# Designing a nanobody against zebrafish C16orf89

A leucine on a helix of the target, the UPF0764 protein C16orf89 homolog from Danio rerio, is the landmark of this site. Around it gather the CDR2 and CDR3 loops of the binder, a 123-residue nanobody. All structures and outcomes here are computed, not measured.

Target sequence: DVIDNILMSLSKGITYFDMQGSNINLDGVVGYIILQAQLREATRTWPHSDFLSLSQRAAAISMLKRLSKSLSTAASTLQETDPKYFKEFEPILDSSFWSLPGEWSSTDPSLVYTSVRAMECYDEHMSDKCMTFLLGTWKDNGTPCIVTKTCRDTMTQFGCPHYSLSHQLLYFMIGTMKGCSKMLKGDLRLSRVNITVGHYKRIFCSNMMKSNQDIFKNSLTGQMQDIFIENILLCGLVGFSDFYKLDWLQSILTWQDQEAGCFGKEEDISHIFEEFLDAPHKRVKRREKTLTDGCSSHMTGVAVSALGGFLNFYLSEQDITKRPII

Starting nanobody: DVQLVESGGGLVQPGGSLRLSCAASGFTFSRYAVGWFRQAPGKEREFIGAISGSGDSTFYADSEKGRFTISRDNSKNTLYLQMNSLRPEDTAVYYCAASFGWPFYEDSSYDYWGQGTLVTVSS

Predicted starting complex, target first:
């Protein structure tokens, strides 16, 4: 049962968080915050079909209670260990900030870029700054929903790869969830073509889909697993359900460390790692924290929240299985 | 062979309406974005609008100000352009085109082009 497999994986991920949550950085904690929102929605809307479904829901409720307790502790620790970053991004550390999709849509292969840059378009410092202008945390008592020319140009440029692409999507997601839709819409008019926020999200996710298809086809290295999962997390959260593929789910499940419950645990790939670091493209440096057990804070966070998205999607598919028989 | 064939052009009075069609063959129509361009005498070809392969996303040149509507019927392999409130400056040869990818407002993104259909707006 696909739901059982997801719940088993999430339980291990939550157990990991219970034990290591004080050591997980803000980027990782956000993943668990999104999972909290996803579990709250799943337990609220869980279909009632049989005894197995009821026991699955009970497990999800139990996990939600555990996660909620651990998250309050982790948030206090982040405030102490990284107070500047915490202050800048505190609004997204609340599960109510994260909107879940009300309906499902699909990406469109015709929206894939005719050309893609070899290198990331900008670094994480740029994307963080732009997000703080939306959140209103760019200074004490800052005005939210500020869209600067630099941020507009950066976040609307086409052809960006990997993390700069996913962060372009995240920028518009944060803006929408913060309530900046009117300011974003008014600022996005181009002199030649009217491109809406919804258009940008579909264009970005159509390219994130193409990227994931290429990654899945050509070999899933450890570095590519992180962006592969992030693309699923973000585009699934926007509502693009064609990211919720069974073979992609099965791959993600195999990447979990079965003892620790985390993701991204280092293995001996020093020879391969040197080869890929010298590969033809560079990445935007990210604020990554490798924990003392070798686990990746970022990959663990995006994995548990991506799995939460799979859970909600497949629960909605179970409702469809009750259709009248013709 | 790939073919895009426009039809529906002709003479129309100012303020009138006209519907152009573009019949596609020789490729999987639903996998391509398709768009309309026009070229007035002595002017550069200009983007009118485009619609994504699925039909879920439409894009219009800002200059059209809501007078034109693009649609497609993937079951008939046909692209449409509905033009309302026509003006003499809309007189041009109208082209349909199919694109391999984004961005839809640039000529260079289009690999297949029709031969064009003339629209004349005159009293």
């Amino acid at each position: 049962d696909v739901i059982d497999n997801i719940l088993m994986s999430l339980s291990k991920g939550i157990t990991y968080f219970d034990m290591q949550g004080s050591n997980i950085n803000l980027d990782g904690v956000v993943g668990y915050i999104i999972l909290q929102a996803q579990l709250r929605e799943a337990t609220r809307t869980w279909p009632h079909s049989d005894f197995l479904s009821l026991s699955q829901r009970a497990a999800a409720i139990s996990m939600l209670k555990r996660l909620s307790k651990s998250l309050s502790t982790a948030a206090s620790t982040l405030q102490e260990t990284d107070p500047k970053y915490f202050k800048e991004f505190e609004p997204i550390l609340d599960s109510s900030f994260w909107s879940l999709p009300g309906e499902w849509s699909s990406t469109d292969p015709s929206l894939v870029y005719t050309s893609v840059r070899a290198m990331e378009c900008y670094d994480e410092h740029m994307s963080d700054k732009c997000m703080t202008f939306l959140l209103g945390t760019w200074k004490d008592n800052g005005t939210p929903c500020i869209v600067t020319k630099t941020c507009r140009d950066t976040m609307t440029q086409f052809g960006c790869p990997h993390y700069s692409l996913s962060h372009q999507l995240l920028y518009f997601m944060i803006g929408t969830m913060k309530g900046c839709s009117k300011m974003l819409k008014g600022d996005l008019r181009l002199s030649r073509v009217n491109i809406t926020v919804g258009h940008y999200k579909r264009i970005f996710c159509s390219n994130m889909m193409k990227s994931n298809q290429d990654i899945f086809k050509n070999s899933l290295t450890g570095q590519m697993q992180d962006i592969f999962i992030e693309n699923i997390l973000l585009c699934g959260l926007v509502g693009f359900s064609d990211f919720y593929k069974l073979d992609w789910l099965q791959s993600i499940l195999t990447w979990q460390d079965q003892e620790a419950g985390c993701f991204g645990k280092e293995e001996d790939i020093s020879h391969i790692f040197e080869e890929f670091l010298d590969a033809p493209h560079k990445r935007v440096k990210r604020r990554e924290k490798t924990l003392t057990d070798g686990c990746s804070s970022h990959m663990t966070g995006v994995a548990v929240s991506a799995l939460g998205g799979f859970l909600n999607f497949y629960l909605s598919e179970q409702d469809i299985t009750k259709r009248p028989i013709i | 062979d790939v073919q895009l064939v426009e039809s529906g052009g002709g003479l129309v009075q100012p303020g009138g309406s006209l519907r152009l069609s573009c019949a596609a063959s020789g490729f999987t129509f639903s996998r391509y974005a398709v768009g309309w361009f026009r070229q007035a005498p002595g002017k550069e070809r200009e983007f009118i609008g485009a619609i994504s392969g699925s039909g879920d996303s439409t894009f219009y040149a800002d200059s059209e100000k809501g007078r034109f509507t693009i649609s497609r019927d993937n079951s008939k392999n046909t692209l449409y352009l509905q033009m309302n409130s026509l003006r003499p400056e809309d007189t041009a040869v109208y082209y349909c085109a199919a694109s391999f990818g984004w961005p839809f407002y640039e000529d260079s993104s289009y690999d297949y082009w029709g031969q064009g259909t003339l629209v004349t707006v005159s009293s």

Numbering is sequential along each chain and follows no antibody scheme. The leucine, target L111, meets binder S52 and F59 of CDR2 and W102 and F104 of CDR3. Elsewhere, CDR2 hydrogen-bonds to target D108, S110, H199 and R202, while the framework lies against the target loop carrying R192 and V193.

Every change is to the binder. Each mutant is made from, and compared with, the working design, meaning the best so far.

## Mutant 1

Q: Is D56E+D62V+F100Y predicted to bind more tightly than the starting design?

A: No, about as tightly. In CDR2, E56 forms a salt bridge with target R202, which the shorter aspartate only grazes. Framework V62 keeps the backbone hydrogen bond to target R192 and adds packing against R192, V193 and N194. In CDR3, Y100 loses a faint contact with target V112. The new contacts bring no net gain, and the starting design stays.

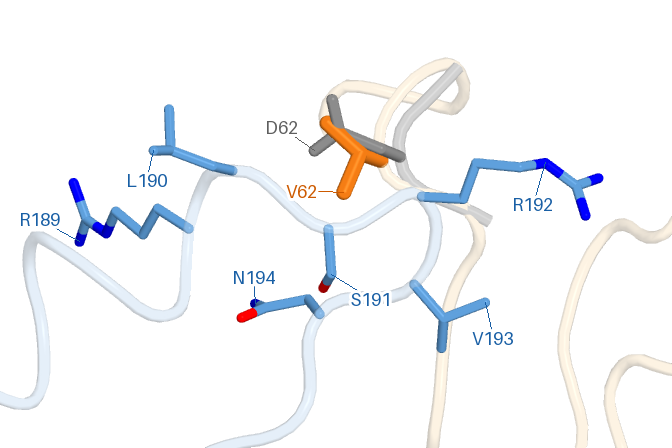
D62V beside target residues R189 to N194, with the old side chain gray, the new one orange and the target's residues blue. Throughout, dashed lines are the polar contacts of just the one model drawn; a bond that most other predictions lack is treated as absent in the text.

## Mutant 2

Q: What is the verdict on R31W+F100Y?

A: Neutral, by prediction. CDR1 position 31 only brushes target S110, whether arginine or tryptophan, and Y100 skims target P109, S110 and V112. Elsewhere, binder Y105 gains packing against target L188, while binder D62 comes near the like-charged target D187. Neither change is kept.

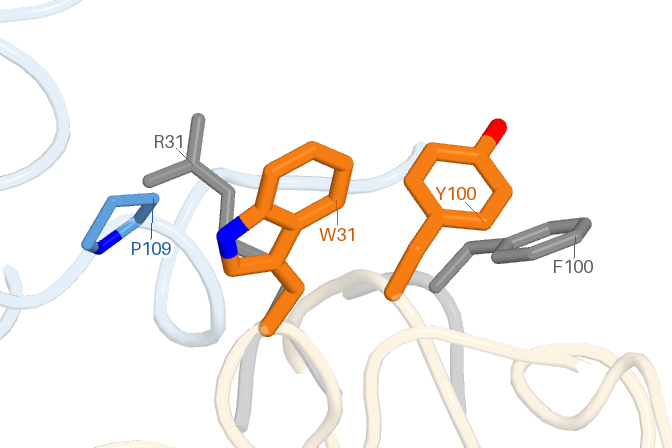
R31W and F100Y, with target P109.

## Mutant 3

Q: Is D62I+F100Y+F104Y expected to bind less well than the working design?

A: Yes, far less well. The nanobody can no longer be placed reliably, so its new contacts cannot be read. The original F104 rests against target S110 and L111, where an added hydroxyl may fit poorly, but this mutant alone cannot single out a cause. It is discarded.

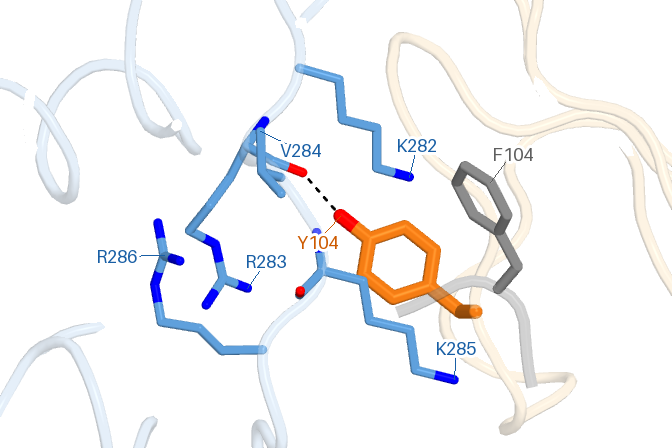
F104Y, with the old binder laid onto the new pose and target K282 to R286 drawn.

## Mutant 4

Q: Does F100Y+S109Y still hold onto the target as well as before?

A: Yes, and it is predicted to hold better. Y100 lightly touches target P109 and S110 instead of V112, and binder Y109, also in CDR3, loses the serine's glancing contact with target T114. Binder W102 gains a backbone hydrogen bond to target S110, while F104 stops packing against that residue.

Neither tyrosine makes a firm contact, so the benefit may come from how CDR3 settles. Both changes enter the working design.

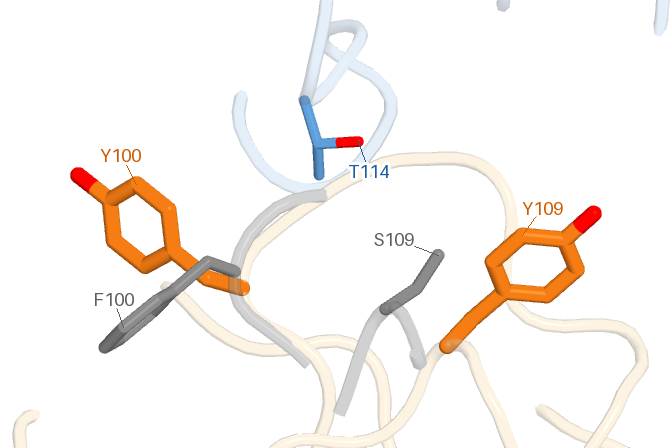
F100Y and S109Y, with target T114.

## Mutant 5

Q: Is F104Q predicted to bind more tightly than the working design?

A: No, far less tightly. The phenylalanine lies against target L111, whereas the glutamine mutant finds no dependable binding position. A flexible, polar amide is probably a poor substitute for a hydrophobic ring beside leucine. F104 stays.

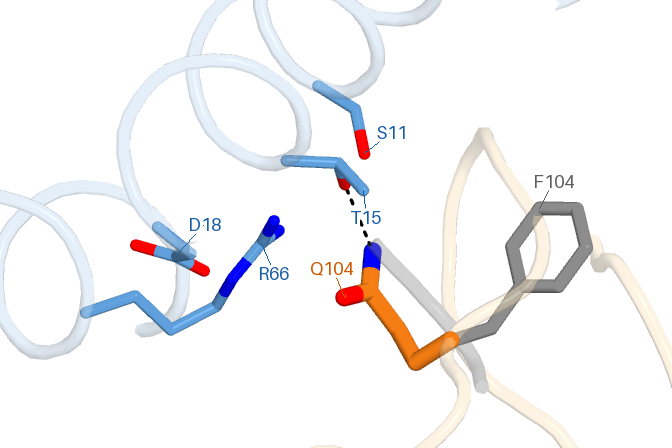
F104Q, with the old binder overlaid on the new pose and target S11, T15, D18 and R66 drawn.

## Mutant 6

Q: What is the verdict on G101T?

A: Strongly detrimental to predicted binding. This CDR3 glycine only skims target S110, V112 and T114. Threonine packs against target Y113 and T114 and hydrogen-bonds to T114, and binder Y60 and W102 gain backbone bonds to target N194 and T114, respectively. However, W102 loses its backbone bond to target S110, and binder Y105 leaves target L190.

The added contacts do not explain so large a drop. The loop may need glycine's small size or backbone freedom, and G101 is retained.

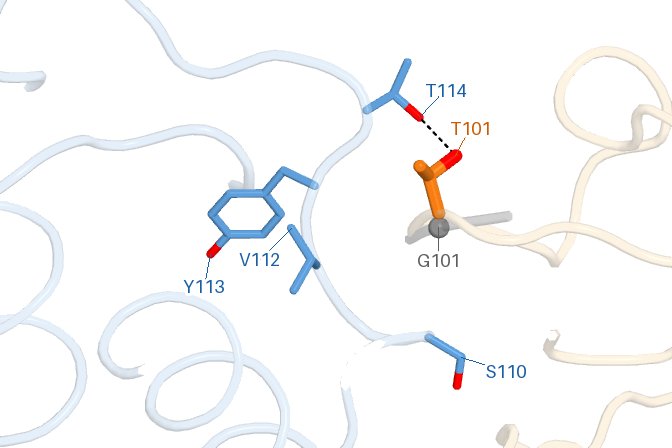
G101T among target S110, V112, Y113 and T114.

## Mutant 7

Q: Is A33V+D62I+Y109S expected to bind less well than the working design?

A: Yes, less well. In CDR1, V33 presses on target S110, which alanine hardly reaches. I62 extends the aspartate's packing from target R192 to R189, V193 and N194, and binder position 109 remains without a lasting contact.

Binder Y60 gains a backbone bond to target N194, but W102 loses its bond to target S110, F104 comes off target L111, and Y105 comes off target L190. Extra bulk near S110 may displace CDR3. Nothing is carried forward.

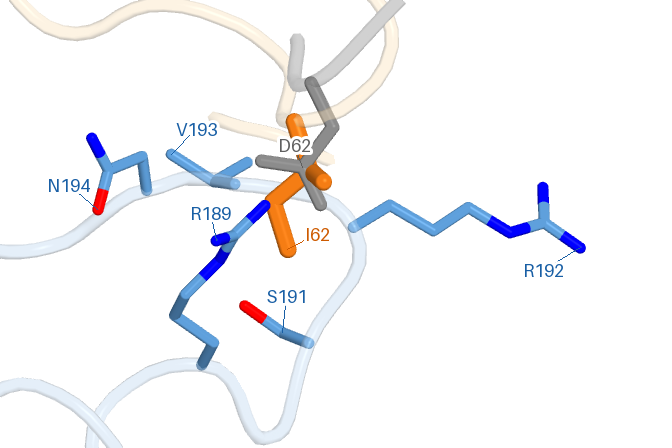
D62I beside target R189 and S191 to N194.

## Mutant 8

Q: Does D62I+Y109S still hold onto the target as well as before?

A: Yes, and slightly better in the prediction. I62 keeps the backbone bond and packing with target R192 and adds V193 and N194, plausibly because a branched hydrophobic side chain suits that valine. The restored binder S109 brushes target T114. Binder F104 regains target S110, while W102 loses its bond to it and Y105 leaves target L190. Both changes are kept.

This new working design differs from mutant 7 only by lacking A33V, and from mutant 3 only by lacking F104Y. Each of those changes is therefore predicted to be harmful in this background.

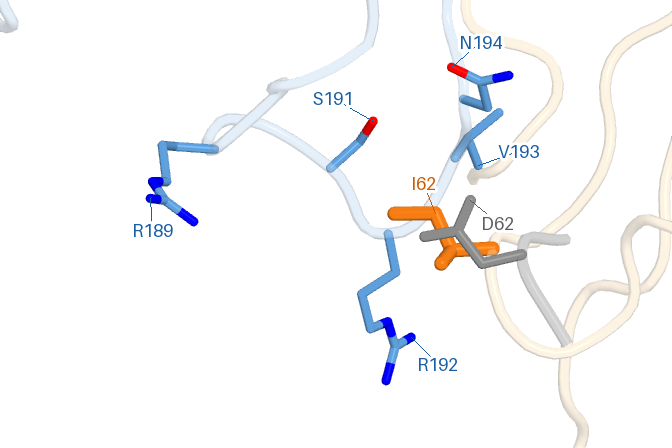
D62I with target R189, S191, R192, V193 and N194.

## Mutant 9

Q: Is S57T predicted to bind more tightly than the working design?

A: No, slightly less tightly. Both side chains hydrogen-bond from CDR2 to target R202, and threonine also packs against it. The contacts do not account for the small loss, though threonine's branching may suit the loop less. S57 stays.

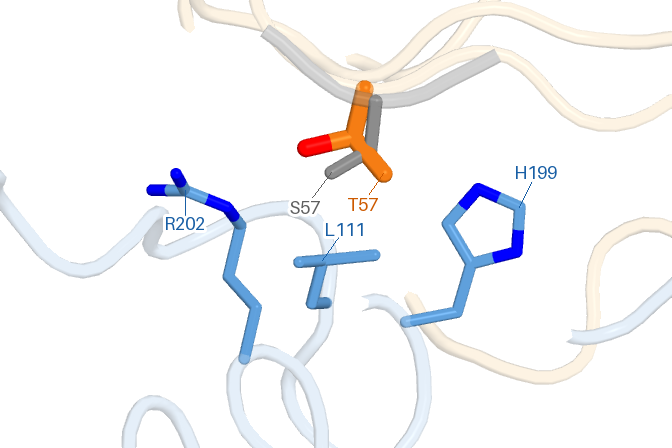
S57T with target L111, H199 and R202.

## Mutant 10

Q: What is the verdict on R31W+I62V?

A: Slightly detrimental, as computed. W31 grazes target S110 just as arginine does, and V62 keeps the isoleucine's backbone bond and its packing along target R192 to N194. The contacts reveal no cause, and neither change is adopted.

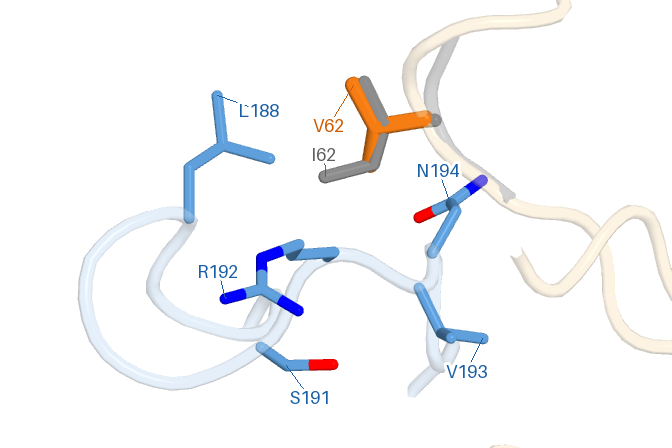
I62V beside target L188 and S191 to N194.

## Mutant 11

Q: Is E106D+D107E expected to bind less well than the working design?

A: No, about as well. Neither CDR3 position has a stable contact with the target before or after, and both keep their negative charge, which may be why the swap matters little. Binder G53 loses a backbone bond to target D108 at no evident cost. The working design is unchanged.

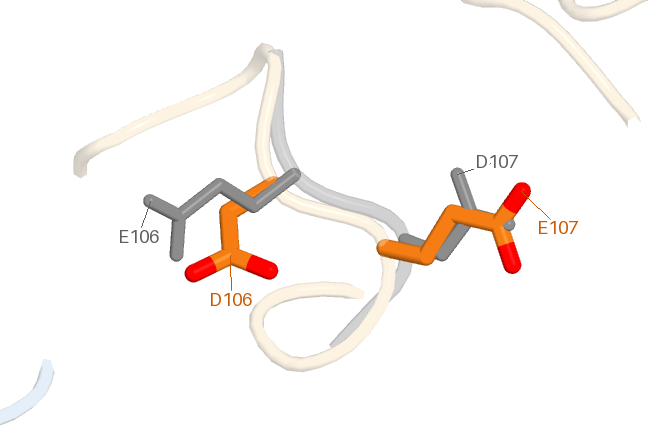
E106D and D107E, with no target residue near enough to draw.

## Mutant 12

Q: Does I62V+S63D+S99A+D107E still hold onto the target as well as before?

A: Yes, and its modelled hold is slightly better. V62 retains the backbone bond to target R192 and packing with R192 and V193, but gives up N194. Framework position 63 and CDR3 positions 99 and 107 make no persistent target contact in either form. The contacts leave the gain unexplained, and no single change can be credited. All four join the working design.

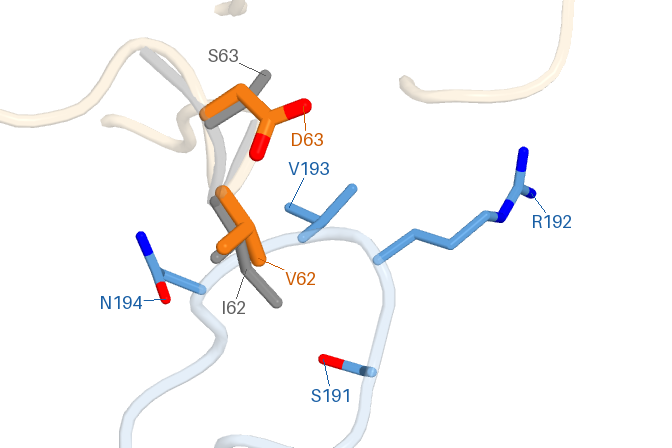
I62V and S63D beside target S191 to N194.

## Mutant 13

Q: Is R31E predicted to bind more tightly than the working design?

A: No, about as tightly. Position 31 still only skims target S110, which probably explains why reversing its charge is tolerated. Binder Y105 gains packing and a backbone bond with target R192, while W102 loses a bond to target T114. R31 stays.

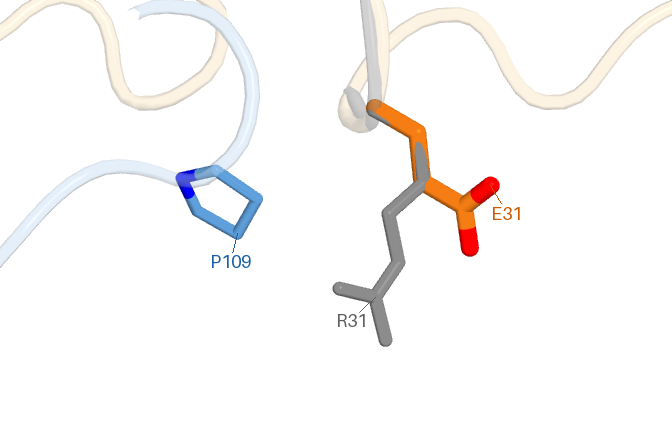
R31E with target P109.

## Mutant 14

Q: What is the verdict on S52Y+F59T?

A: Severely detrimental, by prediction. In the working design, S52 hydrogen-bonds to target D108 and touches L111, while F59 covers target L111, H199 and I203. The mutant has no trustworthy placement. Tyrosine may be too large for the serine's space, and threonine too small to replace the ring, but their effects cannot be separated. Both are dropped.

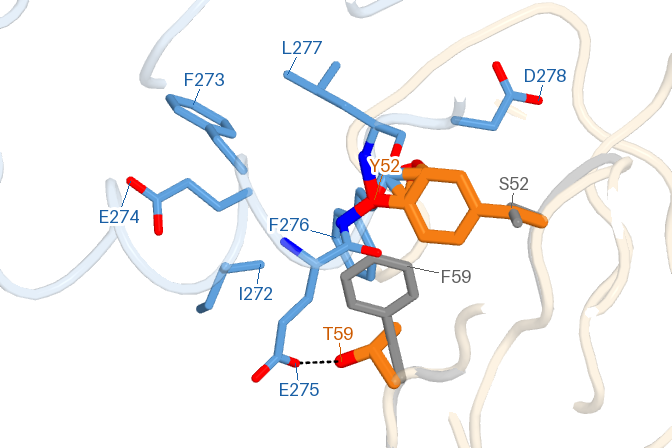
S52Y and F59T, with the old binder superimposed on the new pose and target I272 to D278 drawn.

## The final design

The best overall is mutant 12, which carries D62V+S63D+S99A+F100Y+D107E relative to the start. It is predicted to bind far better than the starting nanobody, with a confidently modelled interface in which Y100 rests against target T114.

Final sequence: DVQLVESGGGLVQPGGSLRLSCAASGFTFSRYAVGWFRQAPGKEREFIGAISGSGDSTFYAVDEKGRFTISRDNSKNTLYLQMNSLRPEDTAVYYCAAAYGWPFYEESSYDYWGQGTLVTVSS

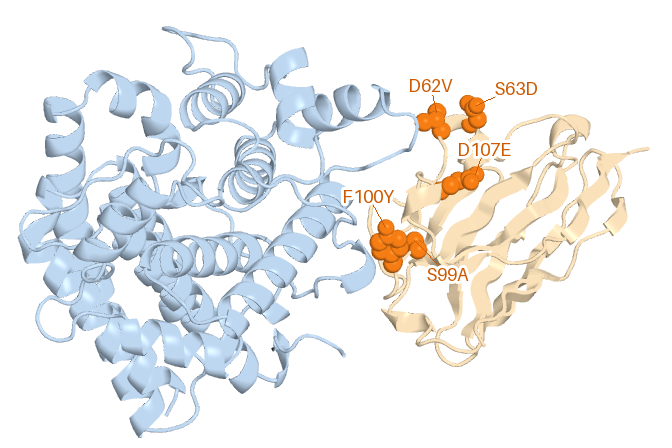
The whole final complex, with the target pale blue, the binder pale orange and side chains that differ from the start as orange spheres.

## What this target wants

The predictions favor hydrophobic aromatic rings around target L111, supplied by binder F59, W102 and F104. The evidence is clearest at 104, where glutamine and even tyrosine fare badly. W102 is never varied, but appears central: it also lies against target Y113, F158, I195 and I203 and pairs its backbone with V112 and T114.

In CDR2, the favored designs keep small polar serines at 52, 54 and 57 for hydrogen bonds to target D108 and R202. Target V193 is met by binder F47, Y105 and a valine or isoleucine at 62, whose backbone pairs with target R192. Those branched residues and Y100 appear in the improved designs, though none is tested alone.

Binder positions 31, 106 and 107 tolerate the changes tried with little effect. The predictions argue against added bulk at A33 and G101, against S52Y+F59T, and mildly against threonine at 57. They favor preserving the fit around target S110 and L111 over simply adding contacts.